The target is a helicase associated domain-containing protein from Streptomycetaceae.

Target sequence: MERARRRERARSSQWTTTWASNLAAARQYAERGGHLDVPRSHVETIDGTAHTLGIFIANQRARRAGLAPERVAELTALGMRWG

Starting nanobody, numbered sequentially along the chain: QVQLVETGGGLVQAGGSLRLSCAASGNNISVYAMGWYRQAPGKQRELVAAINNLEEPGYADSVQGRFTISRDNAKNAVYLQMNSLTPEDTAVYFCNARPLGLRPRSDRYDYWGQGTQVTVSS

Co-folded model of the target and the binder:
């Protein structure tokens, strides 16, 4: 049981750099259309890795008040509309 | 295509203030998300502040509450008011424009100014 939890934490730890990965997917999407009004169901593929970008963006917009200021700034720089 | 020129940098004592200006030409900034970045010697360029076309701003944690980004689309300019400066704010400051909306392939990347030096002495 403890080894399985460590493997899950290791996989989760691998995904602790997930912000940068999701931001790269958001950047790629924005480069095509110049916005981050992403349909909730949209999946963005970058370097062979699929990202559920629509869900990611919806979550950030819904939880703006709880985001670290620099994350708000990074998405704002990509053209995110908050309101 | 847009050209960006930063002004307003200089030497200032800690605790002081500066206002940076970014004058744009060649296109209207209303079609860009605008931002300020900075790069100190030996460090990677970092985002300082951004503002979208709805005038919604965002700030790096290190400058939150001290810096204010604004845009004036009629004057085709973006500003950074910098208050309570510390030596850690010493850097070259760059204006950035990121296209919004559909663009030709040749016009889909960010545009950058040449930068303006800000030096904060202790």
């Amino acid at each position: 049981m403890e080894r399985a939890r460590r493997r899950e934490r290791a996989r989760s730890s691998q995904w602790t750099t997930t912000w940068a990965s999701n931001l790269a997917a958001a950047r790629q999407y924005a480069e095509r259309g110049g916005h981050l009004d992403v349909p909730r169901s949209h999946v963005e593929t970058i370097d062979g890795t699929a990202h559920t970008l629509g869900i990611f963006i919806a979550n950030q917009r819904a939880r703006r008040a709880g985001l670290a200021p620099e994350r708000v700034a990074e998405l704002t720089a990509l053209g995110m509309r908050w309101g | 295509q847009v050209q960006l020129v930063e002004t307003g940098g200089g030497l200032v004592q800690a605790g002081g203030s500066l206002r940076l200006s970014c004058a744009a030409s060649g296109n209207n900034i209303s079609v860009y998300a605008m931002g300020w970045y900075r790069q100190a010697p030996g460090k990677q360029r970092e985002l300082v502040a951004a503002i979208n076309n709805l005038e919604e701003p965002g700030y790096a944690d290190s400058v939150q509450g001290r810096f204010t980004i604004s845009r004036d689309n009629a004057k085709n300019a973006v500003y950074l008011q910098m208050n309570s400066l510390t030596p850690e704010d010493t850097a070259v400051y760059f204006c950035n424009a990121r296209p919004l909306g559909l663009r030709p392939r040749s016009d889909r990347y960010d545009y950058w100014g040449q930068g303006t030096q800000v030096t904060v002495s202790s």

Every structure here is computed, and every verdict on binding is a prediction drawn from those structures rather than a measurement.

Step 1. The starting nanobody is the first template, the design to beat. Its G101, in CDR3, makes a backbone-to-backbone hydrogen bond with target G34. Should G101V be avoided?

Result: Yes, predicted binding drops. Valine only grazes target G33 and G34, and the bond is lost, although binder Y109 gains contact with target A30 and E31. Glycine's flexibility probably helps the two backbones meet.

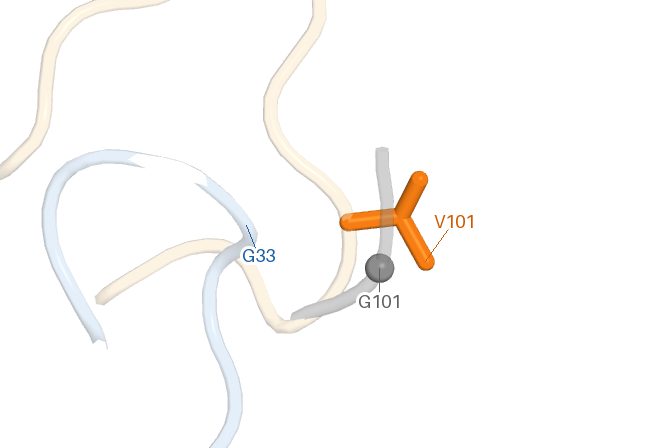
G101V near target G33, with the old binder laid onto the new pose (old side chain gray, new orange, target blue). Here and below, any dashes link polar atoms that lie close in one sampled model; the description keeps to bonds found in a majority of the models.

Step 2. Binder A33 in CDR1 brushes target T76, A77 and G79, while A50 in CDR2 rests against T76 and A77. Does A33T with A50M help or harm predicted binding?

Result: It harms it greatly. No reliable binding arrangement emerges. Larger side chains may not fit against this helix, but either change could be responsible.

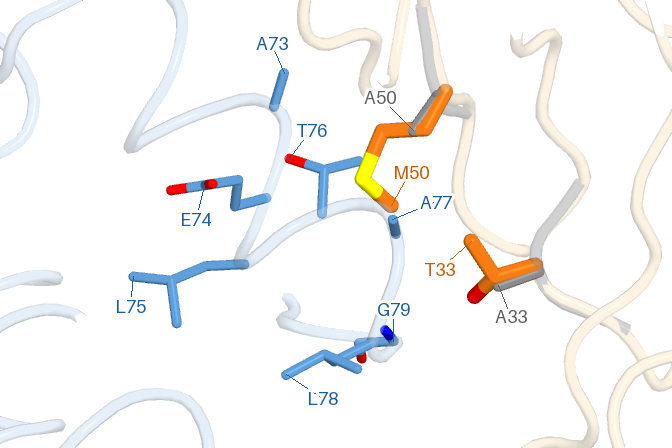
A50M and A33T laid onto the earlier pose, by target A73 through G79.

Step 3. Binder N52 in CDR2 hydrogen-bonds to the backbone of target M80, and R108 in CDR3 grazes target E31. With N52L and R108K, would predicted binding get stronger?

Result: No, it would weaken sharply, leaving the pose uncertain. Leucine's side chain cannot hydrogen-bond, a plausible cause, though R108K may contribute.

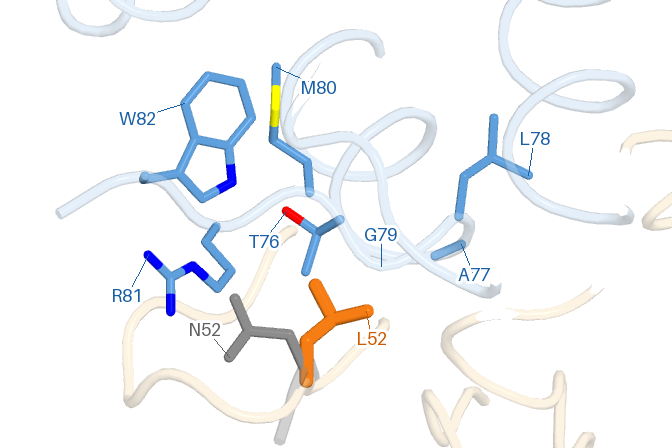
N52L laid onto the earlier pose, by target T76 through W82.

Step 4. Binder G58 in CDR2 lightly meets target V72, A73 and T76, and L100 in CDR3 skims target G34 and G79. Is the G58K, L100N variant predicted to bind more tightly or loosely than the template?

Result: Far more loosely, with no dependable pose. Lysine may crowd the target helix, but its effect cannot be separated from asparagine's.

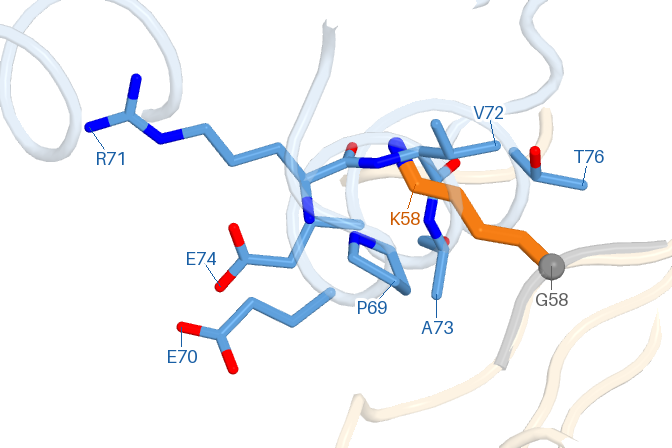
G58K laid onto the earlier pose, near target V72, A73 and T76.

Step 5. Binder I51 in CDR2 makes only slight contact with target T76. Does I51F leave predicted binding increased, decreased or unchanged?

Result: Greatly decreased, and the binder cannot be placed reliably. So faint a contact does not explain the loss. Isoleucine here usually faces the nanobody's core, so it may support CDR2's shape.

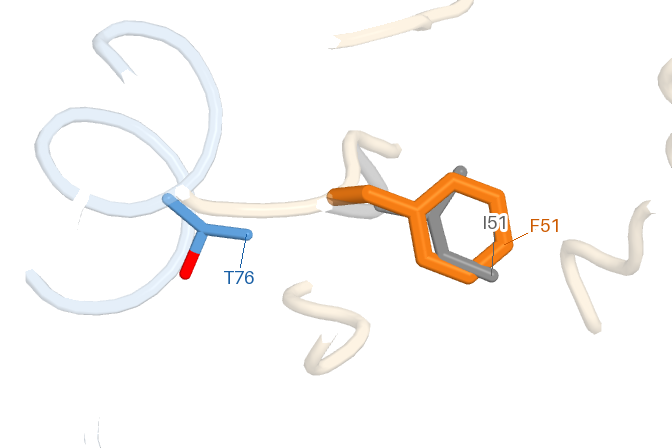
I51F laid onto the earlier pose, beside target T76.

Step 6. Binder G58 sits lightly against target V72, A73 and T76, while L102 in CDR3 brushes target R32 and G33. Should G58N with L102M be avoided?

Result: Yes, predicted binding falls steeply and the pose is doubtful. Both replacements of G58 have now fared badly, suggesting little room there, though each came with another change.

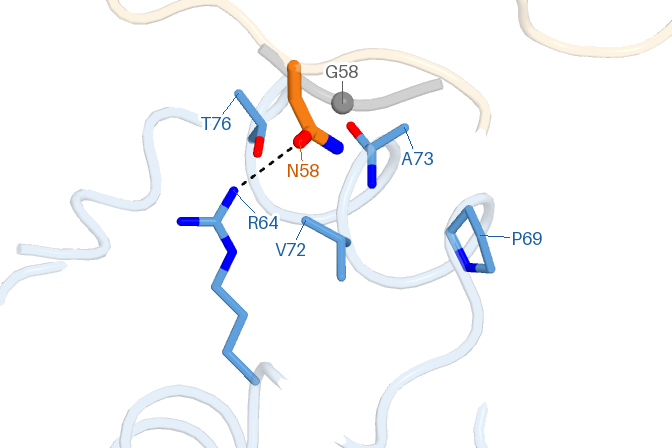
G58N with target R64, P69, V72, A73 and T76.

Step 7. Binder I51 grazes target T76, and L100 grazes target G34 and G79. Does combining I51F with L100R help or harm predicted binding?

Result: It harms it badly, again without a trustworthy pose. I51F does that alone, so this pair says little about L100R.

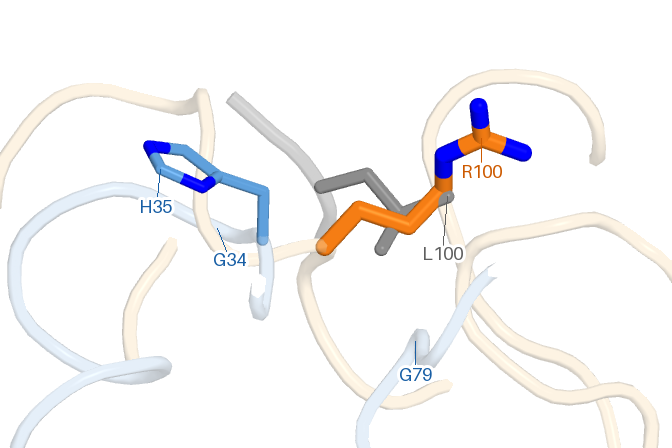
L100R laid onto the earlier pose, near target G34, H35 and G79.

Step 8. Binder L100 has only glancing contact with target G34 and G79. If the binder carried L100I, would predicted binding strengthen?

Result: No, it would weaken. Isoleucine still skims G34 but loses G79. Branching nearer the backbone may reduce its reach.

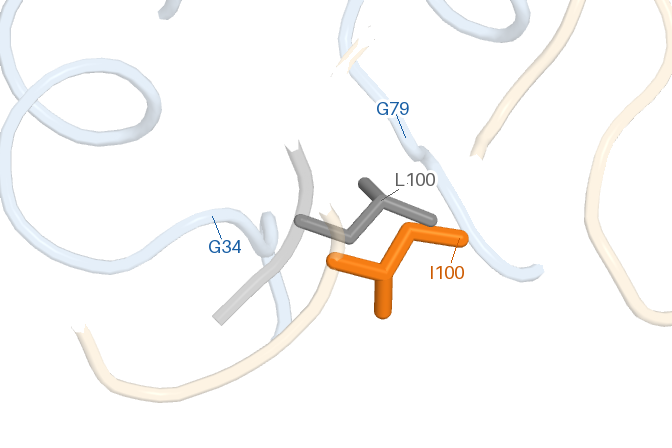
L100I with target G34 and G79.

Step 9. Binder N52 holds the backbone of target M80 through a hydrogen bond. Relative to the template, is N52S predicted to be tighter or looser?

Result: Looser, and the pose shifts. Serine loses the bond and only brushes target T76 and W82. Binder L54 leaves target R81, and binder E56 gives up target W82 for a salt bridge with target R64. Binder A50 also gains target A73. Asparagine's length and amide seem to keep CDR2 aligned.

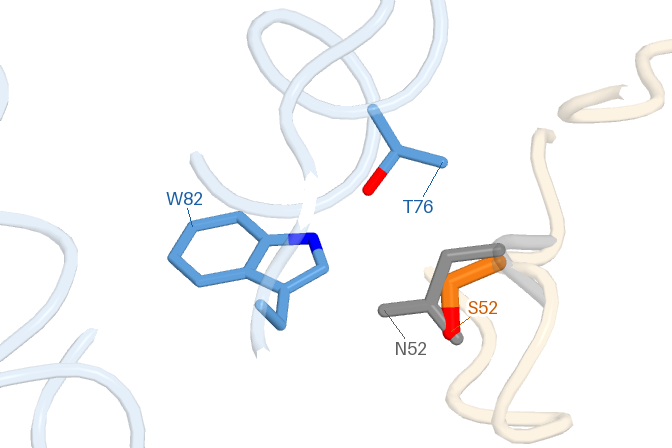
N52S near target T76 and W82, with the old binder laid onto the new pose.

Step 10. Binder L100 lies just within reach of target G34 and G79. With L100R alone, is predicted binding increased, decreased or unchanged?

Result: Increased, and this becomes the template. Arginine lies against target H35 and forms a salt bridge with target D37, despite nearing the positive target R81. Binder G101 moves its backbone bond from target G34 to G33, binder R98 settles against G34, and binder R103 bonds to the backbone of target E31. The long, charged side chain appears to find partners that leucine cannot.

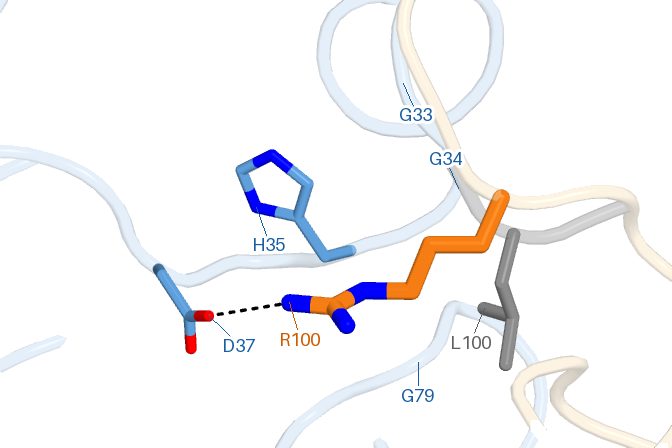
L100R with target G33, G34, H35, D37 and G79.

Step 11. Binder R98 in CDR3 contacts target G34 and L78, hydrogen-bonds to the backbone of target A77, and sits near the like-charged target R27. Should R98E be avoided?

Result: Yes, predicted binding collapses, with no credible pose. Glutamate could complement R27, but it is shorter and cannot donate a hydrogen bond, which may matter more.

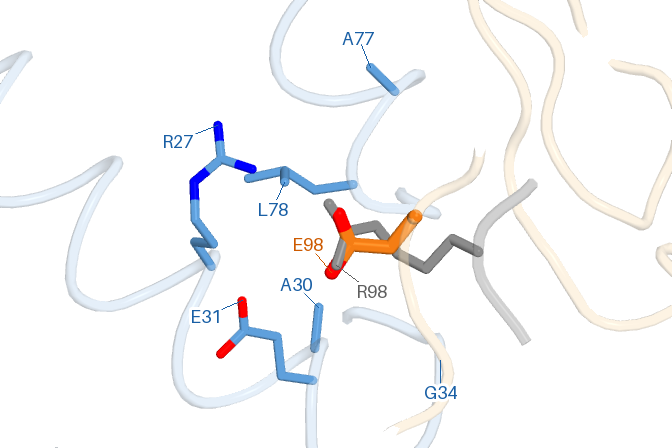
R98E with target R27, A30, E31, G34, A77 and L78.

Step 12. Binder I51 still just brushes target T76. Does I51T help or harm predicted binding?

Result: It harms it severely, and the pose is unresolved. A smaller, polar residue fares as poorly as a bulky one, consistent with a structural role for isoleucine.

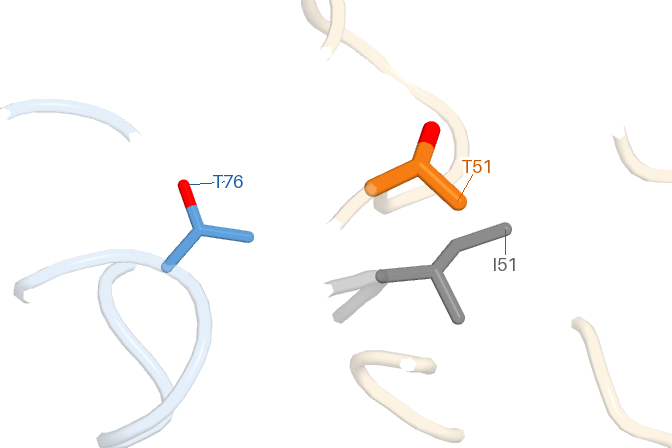
I51T beside target T76.

Step 13. Binder L54 in CDR2 leans on target R81, while S106 in CDR3 has no lasting target contact. Would L54K with S106G strengthen predicted binding?

Result: No, it would weaken. Lysine only grazes R81, and G106 stays clear of the target. Binder R98 loses target G34, while binder Y109 gains target E31. Poorer packing or a looser CDR3 could be responsible.

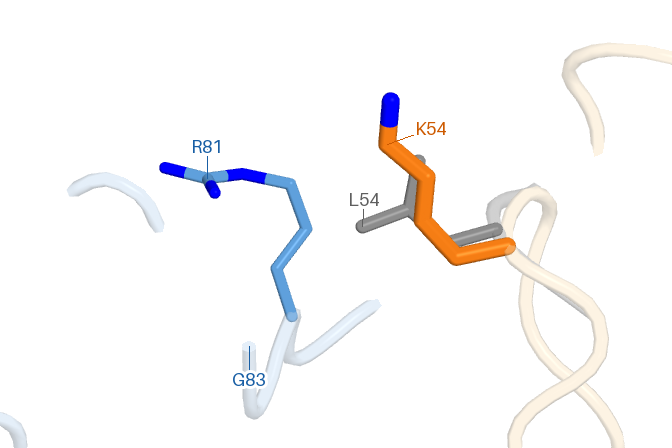
L54K with target R81 and G83.

Step 14. Binder R100 contacts target H35 and pairs with target D37, close to target R81. Is R100K predicted to be tighter or looser than the template?

Result: Much looser. Lysine rests on target G34 without either of arginine's partners, and binder R98 loses G34. Charge alone seems insufficient; arginine's reach and broad hydrogen-bonding tip probably count.

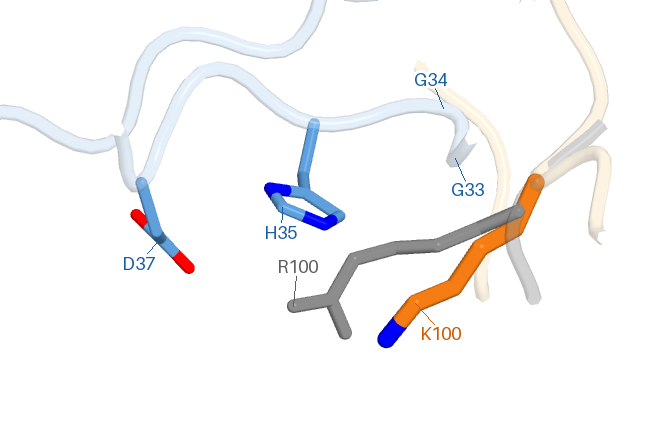
R100K with target G33, G34, H35 and D37.

Step 15. Binder L54 rests on target R81, and R103 in CDR3 hydrogen-bonds to the backbone of target E31. With L54M and R103H, is predicted binding increased, decreased or unchanged?

Result: Decreased. Methionine keeps the R81 contact, but histidine finds no steady partner, and binder R98 loses target G34. The missing E31 bond is a likely cause, though neither change is tested alone.

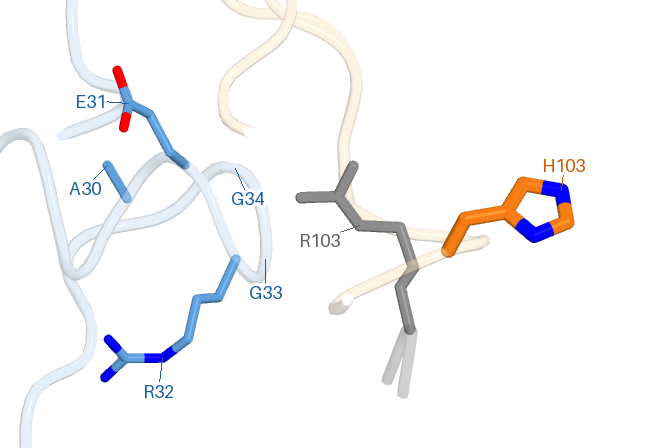
R103H beside target A30 through G34.

Step 16. Binder R98 touches target G34 and L78 and bonds to the backbone of target A77, near target R27. Should R98Y be avoided?

Result: Yes, predicted binding drops sharply. Tyrosine contacts target A30, G34 and L78 and bonds to the backbone of target E31, which binder Y109 also meets. These gains leave the drop hard to explain, although the A77 bond is gone.

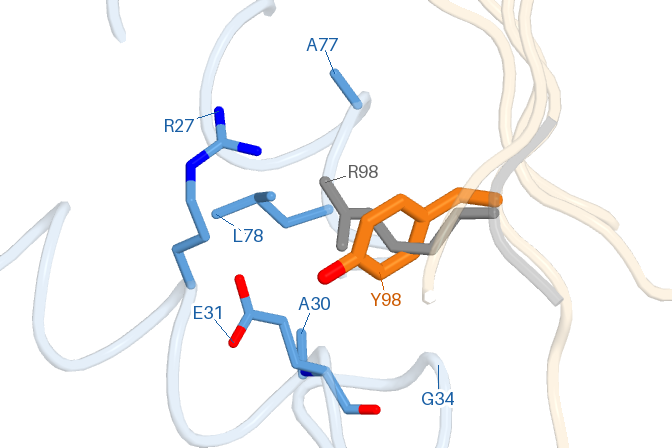
R98Y with target R27, A30, E31, G34, A77 and L78.

Step 17. Binder R100 reaches target H35 and D37. Does R100P help or harm predicted binding?

Result: It harms it greatly. Proline merely skims target G33 and G34, and binder R98 loses G34. Besides lacking arginine's reach, the rigid ring may distort CDR3.

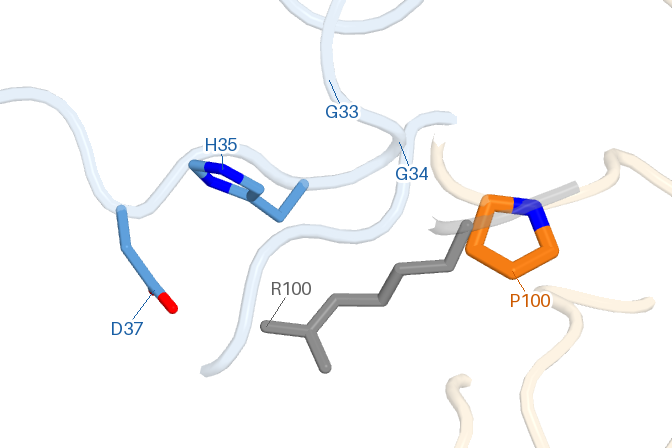
R100P with target G33, G34, H35 and D37.

Step 18. In the binder's CDR2, I51 grazes target T76, and Y59 brushes target P69, E70 and A73. Would I51V with Y59D strengthen predicted binding?

Result: No, it would weaken drastically, with no convincing pose. Aspartate may repel E70, or valine may support CDR2 poorly; the pair cannot tell us which.

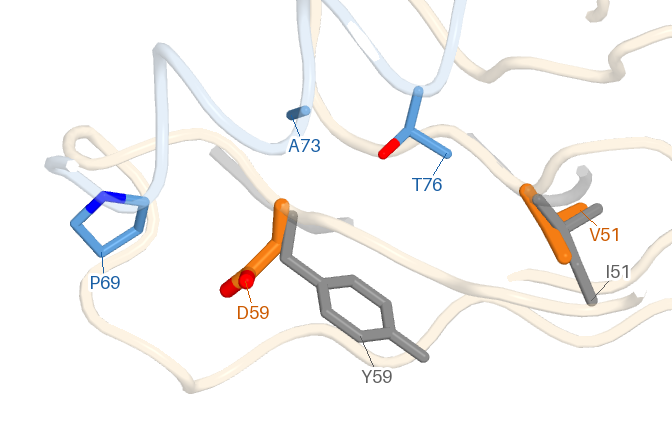
Y59D and I51V with target P69, A73 and T76.

Step 19. Binder L54 lies against target R81, and P99 in CDR3 lightly meets target G33 and G34. Is the L54R, P99I variant predicted to be tighter or looser than the template?

Result: Tighter, and both changes are kept. R54 stays against R81 despite their like charges, while I99 has no steady target contact. Binder Y32 in CDR1 now covers target A30, G34 and L78. Binder R98 loses G34, and R100 loses target H35 and D37, so that salt bridge is not essential. Removing proline may let the loops resettle, but neither change can be credited alone.

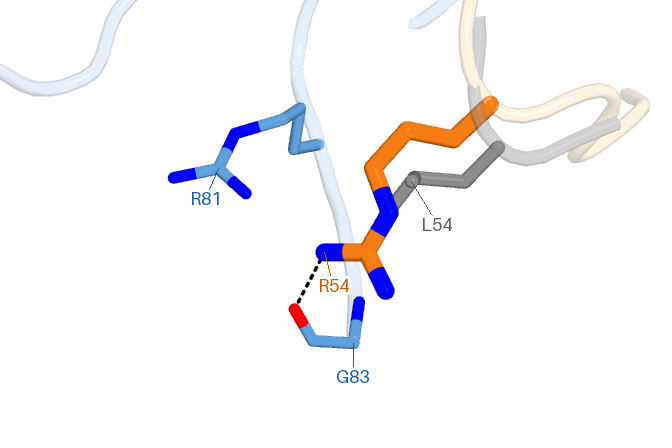
L54R with target R81 and G83.

The best design carries L54R, P99I and L100R. It has a confidently modelled interface and is predicted to bind far better than the start.

Final sequence: QVQLVETGGGLVQAGGSLRLSCAASGNNISVYAMGWYRQAPGKQRELVAAINNREEPGYADSVQGRFTISRDNAKNAVYLQMNSLTPEDTAVYFCNARIRGLRPRSDRYDYWGQGTQVTVSS

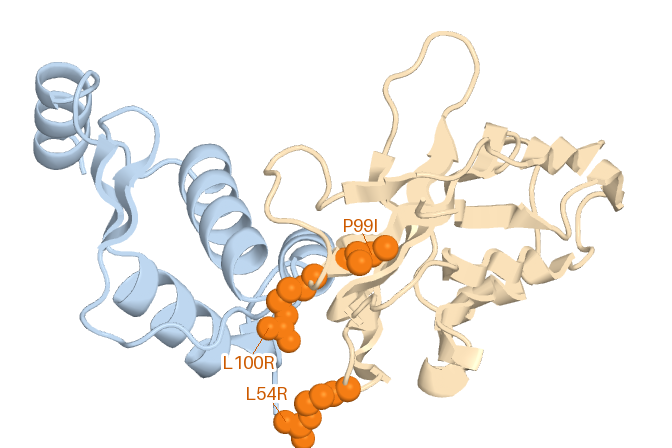
The final complex, with the target pale blue, the binder pale orange and side chains that differ from the start as orange spheres.

The predictions favor a close, nonpolar fit to the target helix bearing A73, E74, T76 and A77, supplied by binder L47 and a small A50. The target's tail offers backbone hydrogen bonds: binder N52 takes M80, and binder E56 takes W82 and G83. Binder R54 lies along target R81, though its benefit is seen only together with I99.

Around the target's other helix, the models favor arginine at binder positions 98 and 100. R98 bridges to target A77 and L78, and R100 ends up bonded to the backbone of target G33. Aromatic binder residues complete this patch, with Y32 on target A30, G34 and L78, and Y109 on target E31.

In the binder, the predictions favor keeping I51, N52 and a flexible G101, and avoiding lysine or proline at 100 and glutamate or tyrosine at 98. Enlarging A50 or G58 and replacing Y59 or R103 also look risky, though only from paired changes. Throughout, shape and backbone hydrogen bonds appear to be better guides than charge matching alone.